Binder design against a Bacillales transposase helix-turn-helix protein

The target is a transposase putative helix-turn-helix domain-containing protein from Bacillales.

Target sequence: MLRGQKVFFRASKADLDRLYACNRESARVWNECLRLAKEHFLQHGCWITKNELQKQTKRKFHLHSQTIQAVCHKYLFARQAAHQAIQQGHPARYPYKKKKYFPTKWAKDGFKIYENGKMGLSMGIHHGKRKKPIVVYASHLPKGTIKEIECCWDQGLFWL

Starting minibinder sequence: MSEEEKEAVREVLRELIAEVERRGLSSSAKNRLEESLHYMLGAMSKEEAIRAKEKILERAVREQ

A model of the two together, with the target as the first chain:
Amino acid sequence: MLRGQKVFFRASKADLDRLYACNRESARVWNECLRLAKEHFLQHGCWITKNELQKQTKRKFHLHSQTIQAVCHKYLFARQAAHQAIQQGHPARYPYKKKKYFPTKWAKDGFKIYENGKMGLSMGIHHGKRKKPIVVYASHLPKGTIKEIECCWDQGLFWL
Amino acid sequence: MSEEEKEAVREVLRELIAEVERRGLSSSAKNRLEESLHYMLGAMSKEEAIRAKEKILERAVREQ
């Protein structure tokens, strides 16, 4: 059963700056999802599909490819959740607000766990060259298989 | 979004609703209208809402 756990972590100043940049870049992906969806609706009178959204955002950001996709999935999930809430008569709005920061997620292939809580967070490959991973040291890792890691600027914590 | 901007968009939405009713558009078009109203109010300026209204009506007529 998957369950999110917050963990404290340490990283070099340089890697903390890189994590901050990732949260900023993840927000840029979210804001681009807002823009693309609005532009599509203005041009066609219907909502952008998942496939078209993913196609339009692919490789446009300084993030691992699966990290970009994760933001797109979060946008689509939020849109569907708002739709369901509105259908149930709850006050809700479809996603519209631009964000300054957004959680950055690394999926299974996007991170590696080492000894003593050390973790490498992949930044993908750019121009045929692998970027140096972000290195963090978690104070305590939950037992069992870790399926994903999420970093939020406000808390400096990971979700497992 | 200011309350004045919201009210301007609501005026466009009222016009869209009236036009859908006047034309007797399909239940499919009416369902899509409901989704569109909430999105337009939350995400668009008045000028954008006018453009979207035109596209929604074009699509609804095409689908009949």

All structures and binding effects here are computational predictions, with no experimental measurements behind them.

The predicted outcome of A43R with A52R is a loss in target engagement. These edits put long, positive side chains on the binder's second and third helices. Neither the starting design nor the mutant docks convincingly, so contacts cannot explain the difference. The starting design remains the parent.

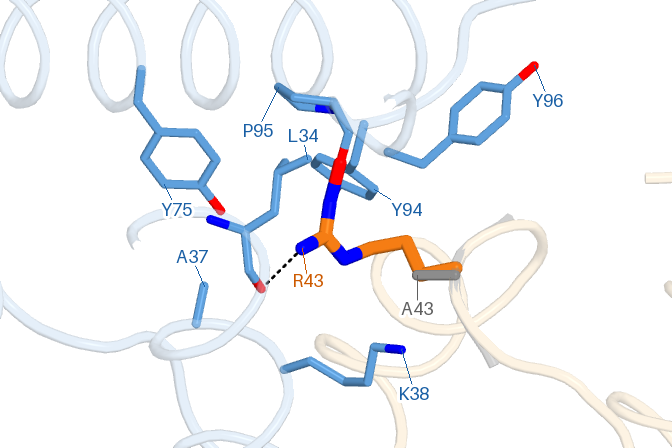
A43R near target K38, Y94 and Y96, with the old side chain gray, the new one orange and target residues blue, as in all close-ups. The close-ups each come from a single predicted structure, whose polar contacts are dashed; the discussion ignores those that don't recur across predictions.

With G42D and A43I, predicted binding comes out far stronger than for the parent, and a defined pose appears. On the binder's second helix, D42 lies against target R93 and Y94, forming a salt bridge with R93 and hydrogen bonds involving the backbone with both. I43 packs against target K38, Y94 and Y96 and makes a backbone hydrogen bond to K38. An acid beside a hydrophobic side chain plausibly suits this basic, aromatic patch, though neither edit can be credited alone. Both are carried forward.

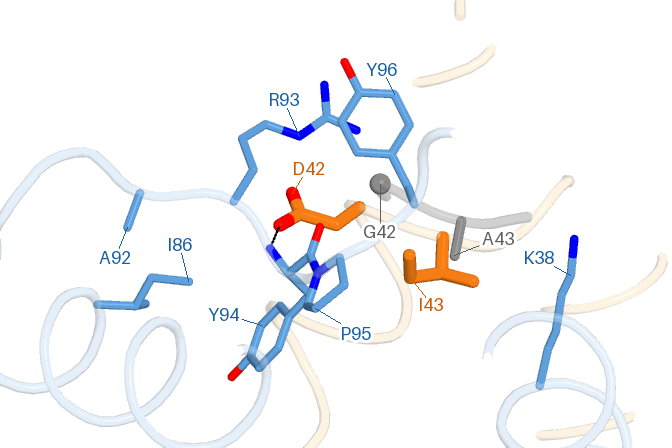
G42D and A43I with target K38, R93, Y94 and Y96.

The mutant carrying H38M and D42V is predicted to bind far more weakly than the parent. Binder H38 rests on target I86 in the parent, while D42 holds R93 and Y94; the mutant has no reliable pose. Valine cannot form the salt bridge, a likely cost, but methionine may contribute too.

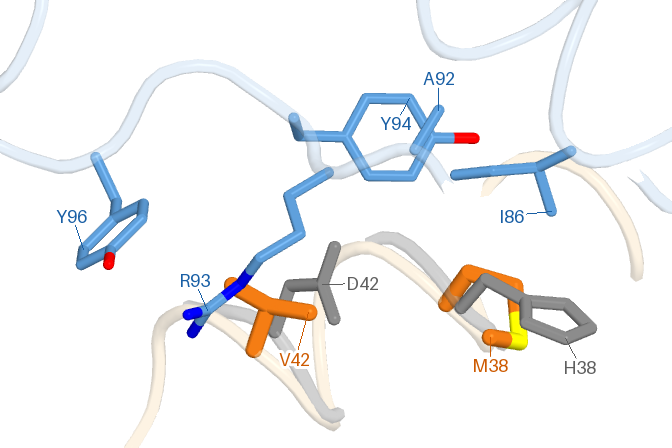
D42V and H38M with target I86, R93 and Y94.

Y39I greatly impairs predicted binding. In the parent, this second-helix tyrosine packs against target F41 and Y94, linking a helix and a loop. With isoleucine the docking becomes uncertain, suggesting that a shorter, branched side chain cannot replace the ring between these aromatics.

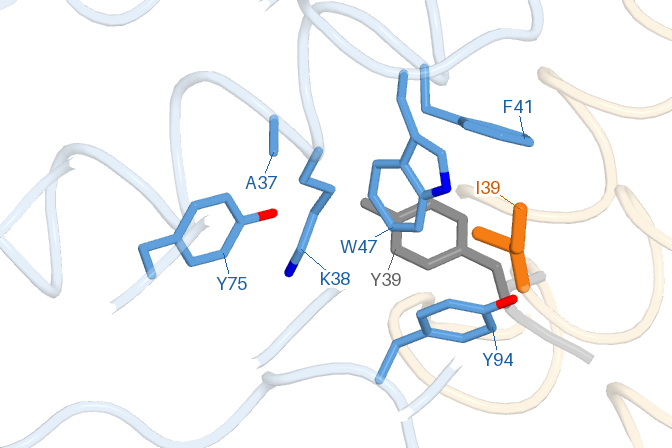
Y39I with target F41, W47 and Y94.

For D42N with R59M, the computed outcome is a large loss. Binder N42 retains the packing and hydrogen bonds with target R93 and Y94, but not the salt bridge. On the third helix, R59 lies against target C46, whereas M59 only grazes H44. Either loss could matter, and the parent stands.

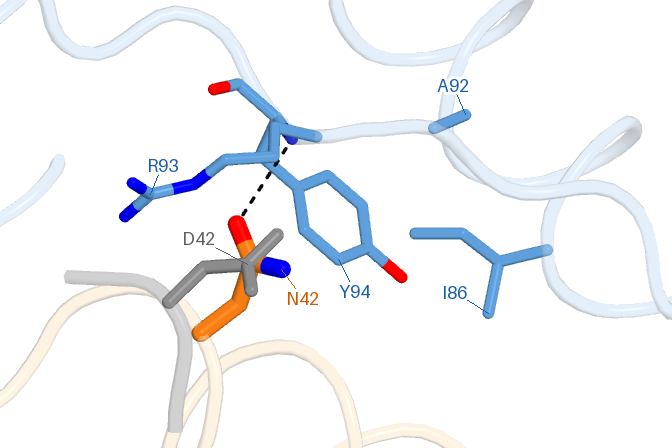
D42N with target R93 and Y94.

With S36L and I43R, modelled binding is far weaker than the parent's, and no clear pose survives. Binder S36 sits against target F41, where leucine may be too large. Arginine at 43 replaces hydrophobic packing with a positive charge near target K38. Both mutants with R43 fare poorly, although each carries another edit.

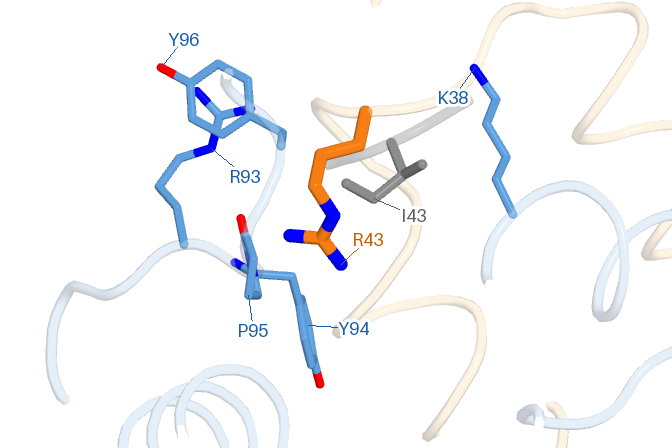
I43R, laid onto the parent's pose, with target K38, R93, Y94 and Y96.

The I56E mutant's predicted binding is far below the parent's. I56, on the binder's third helix, packs against target F41 and G45, and the glutamate version finds no dependable placement. Burying a charge against this nonpolar surface is probably costly.

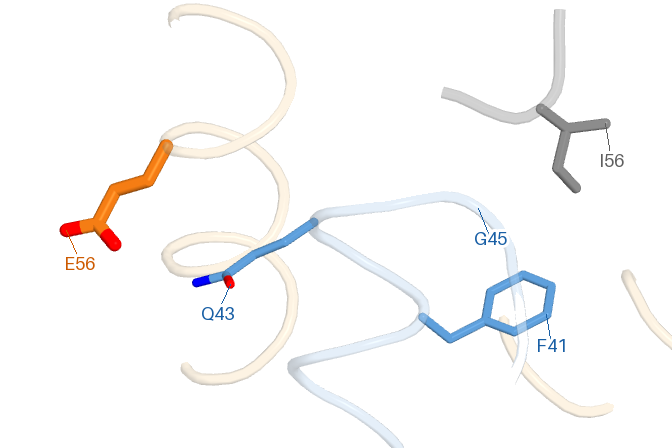
I56E, laid onto the parent's pose, with target F41, Q43 and G45.

Pairing D42N with R59A impairs predicted binding. N42 again keeps its hydrogen bonds without the salt bridge, and A59 gives up target C46 for a glancing contact with H44. Binder H38 gains target Y94, but I43 loses its hydrogen bond to K38 and R51 leaves L42. The contacts do not explain why this drop is smaller than with R59M. Both results are consistent with the charge on D42 mattering, without isolating it.

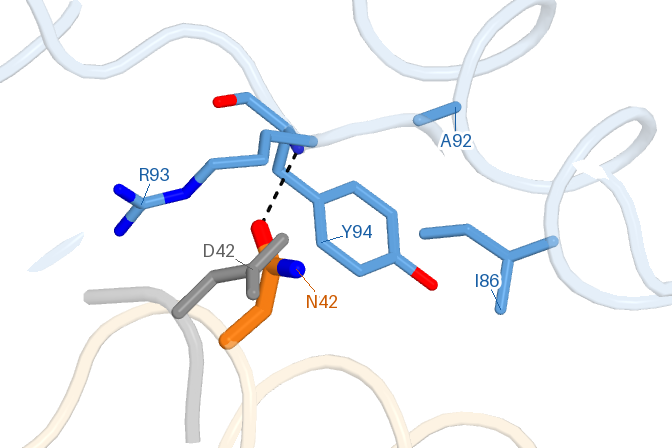
D42N with target I86, R93 and Y94.

The predicted outcome of A52M is a large loss of engagement. A52, on the binder's third helix, touches target F41, and the mutant no longer docks consistently. The likely reading is that there is room here only for a small side chain.

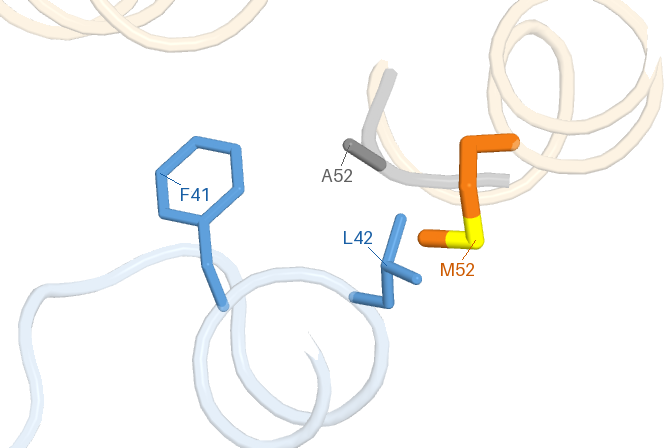
A52M with target F41 and L42.

With H38D, computed binding comes out stronger than for the parent. This second-helix position keeps its contact with target I86, adds packing on Y94 and gains a hydrogen bond to Q87. Binder Y39 also picks up target W47, while E35 loses H83. A short hydrogen-bond acceptor appears to suit this partly polar edge of the site. The mutant becomes the parent.

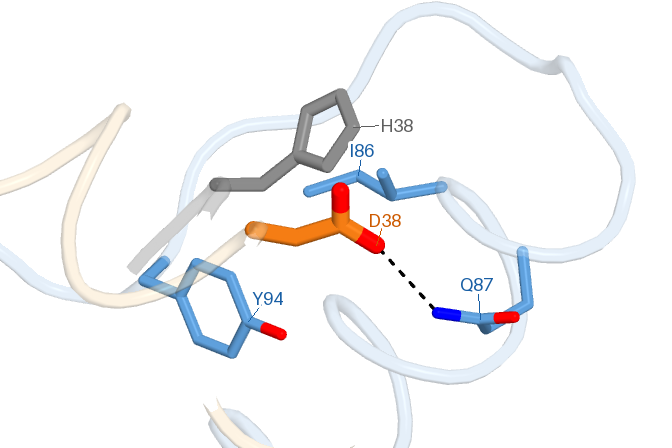
H38D with target I86, Q87 and Y94.

The mutant with E48W and K55L is expected to bind far more weakly than the parent. On the binder's third helix, E48 forms a salt bridge with target K38 and packs on L42, while K55 rests against Q43. With both replaced, the pose is unresolved. Losing the ion pair and adding bulk are plausible causes, but the edits cannot be separated.

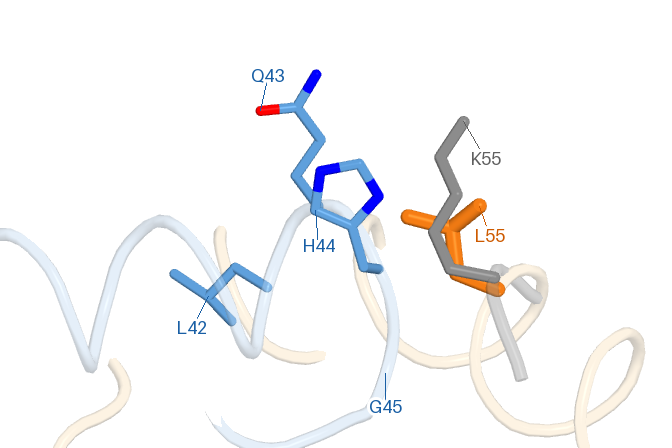
K55L with target L42, Q43 and H44.

M44W sharply reduces predicted binding. M44, in the loop between the binder's second and third helices, packs against target F41 and L42. Tryptophan leaves no credible pose, probably because its broad, rigid ring cannot fit where flexible methionine does.

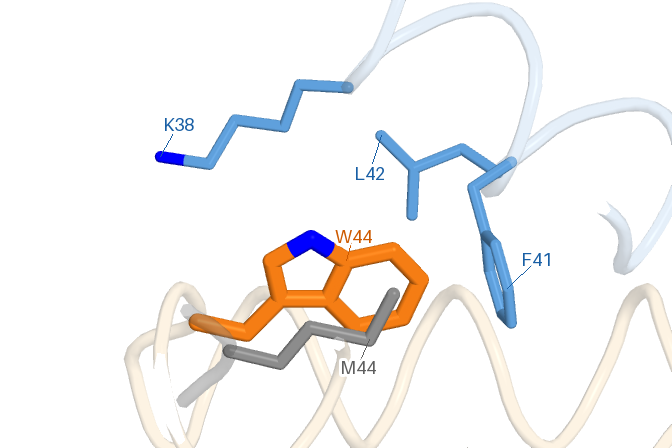
M44W with target K38, F41 and L42.

For R32Y with R51S, the modelled outcome is a large loss. Binder R32 has no lasting target contact, and Y32 adds a hydrogen bond to the backbone of target G45. However, S51 scarcely reaches target L42, on which R51 packs. Binder A52 gains L42, but S36 loses F41 and D38 loses Q87 and Y94. The new bond apparently does not make up for these losses.

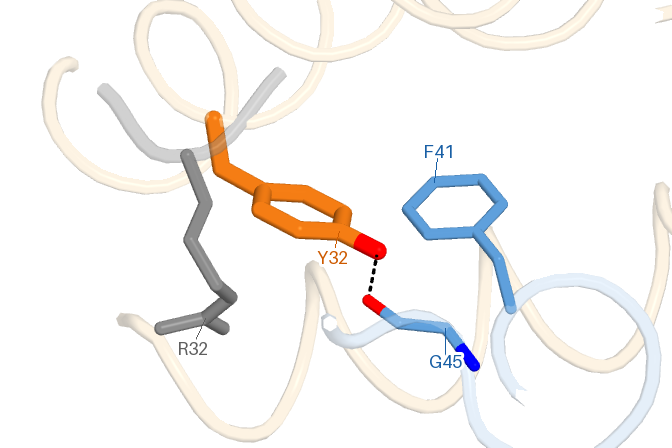
R32Y with target F41 and G45, the old binder laid onto the new pose.

With E34I and I43F, predicted binding comes out far weaker than for the parent, and the docking is uncertain. Binder E34 only brushes target Q87, whereas I43 packs against K38 and Y94. That makes crowding by phenylalanine the likelier cause, though E34I is not cleared.

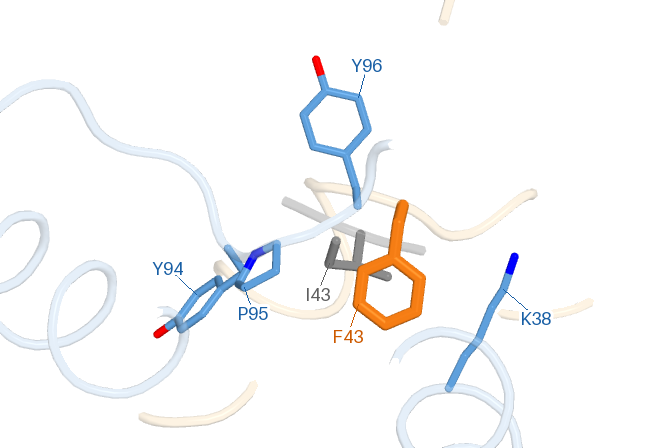
I43F with target K38, Y94 and Y96.

The E48D mutant's computed binding is far weaker than the parent's. Binder D48 still pairs with target K38 and packs on L42, but D38 loses target Q87 and Y94, and I43 also loses Y94. The shorter acid may keep its salt bridge only by shifting the binder, so length seems to matter as well as charge.

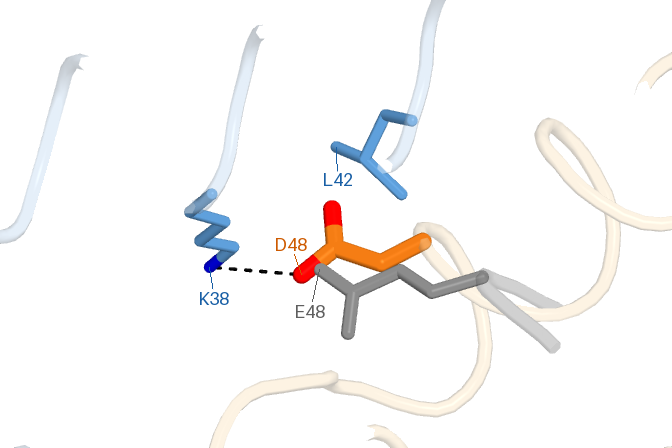
E48D with target K38 and L42.

K55N with I56L impairs predicted binding. Binder N55 trades packing on target Q43 for a hydrogen bond to the L42 backbone, and L56 keeps F41 but loses G45. Binder A52 and R59 gain target L42 and G45, respectively. However, D38 loses Q87 and Y94, I43 loses Y94, and binder K6 approaches the like-charged target R93. Gains along the third helix seem to come at the second helix's expense.

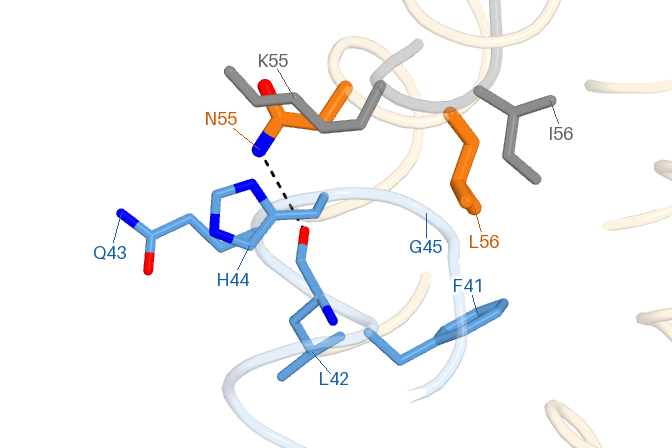
K55N and I56L with target F41, L42, Q43 and G45.

The predicted outcome of R32K is essentially no change. Neither side chain at this second-helix position holds a steady target contact, and the positive charge is preserved, so a neutral result is unsurprising. The parent is kept.

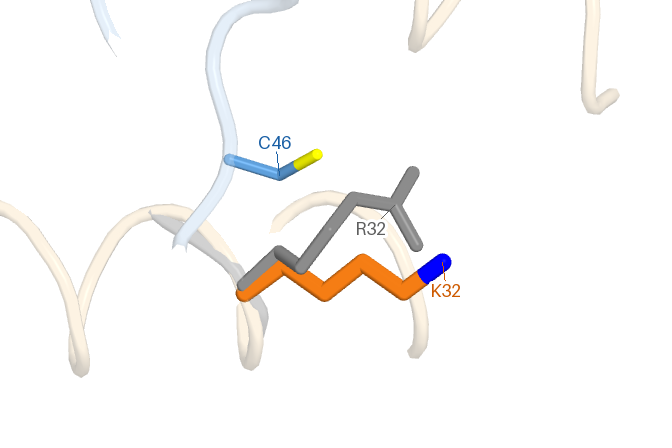
R32K near target C46.

With E15S and R51Q, modelled binding comes out stronger than for the parent. Position 15, on the binder's first helix, has no stable target contact before or after. Q51 keeps the packing on target L42 and adds a hydrogen bond to its backbone. Glutamine plausibly offers reach that serine lacks along with a well-placed amide, although E15S may also contribute. Both edits are kept.

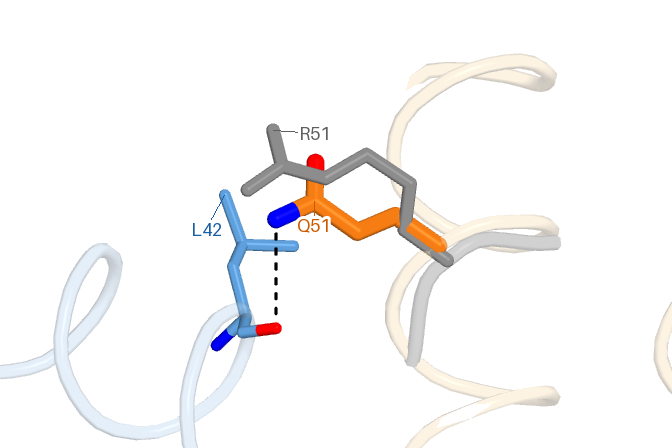
R51Q with target L42.

The best design overall carries E15S, H38D, G42D, A43I and R51Q. It has a confidently predicted interface and is expected to bind far better than the starting design.

Final sequence: MSEEEKEAVREVLRSLIAEVERRGLSSSAKNRLEESLDYMLDIMSKEEAIQAKEKILERAVREQ

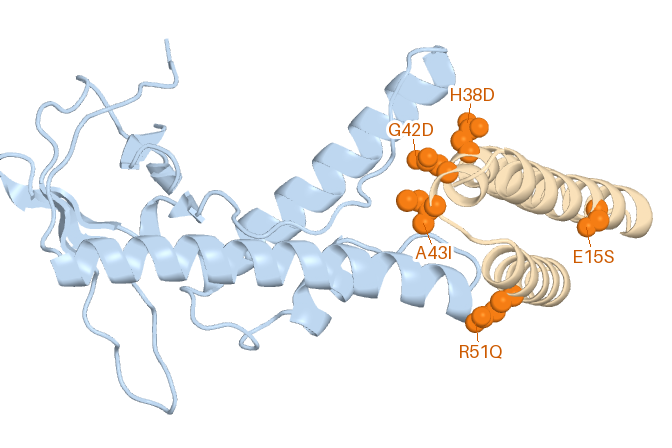
The final complex, with the target pale blue, the binder pale orange and side chains that differ from the start as orange spheres.

The predictions favor a binder that surrounds target F41 and L42 while also holding the R93–Y94 loop. Binder S36, Y39, M40, M44, A52 and I56 all meet F41. The preferred side chains are an aromatic at 39, which also reaches target W47 and Y94, a flexible hydrophobic residue at 44, a small one at 52 and isoleucine at 56. Isoleucine also suits 43, against target K38 and Y94.

Around this core, the models favor aspartate at 42 for target R93 and the longer glutamate at 48 for target K38. They prefer aspartate at 38, which packs on target I86 and Y94, although its hydrogen bond to Q87 is absent from the final model. Glutamine at 51 engages the target's L42 backbone, and binder K55 and R59 cover target Q43 and C46.

The predictions argue against extra bulk at 44 or 52, a charge at 56, a shorter acid at 48 and loss of the ring at 39. From paired edits only, they also discourage neutralizing 42 or putting arginine or phenylalanine at 43. A new local contact is a poor guide on its own, since mutants that lose their hold on target Y94 through binder 38 or 43 are consistently predicted to bind more weakly.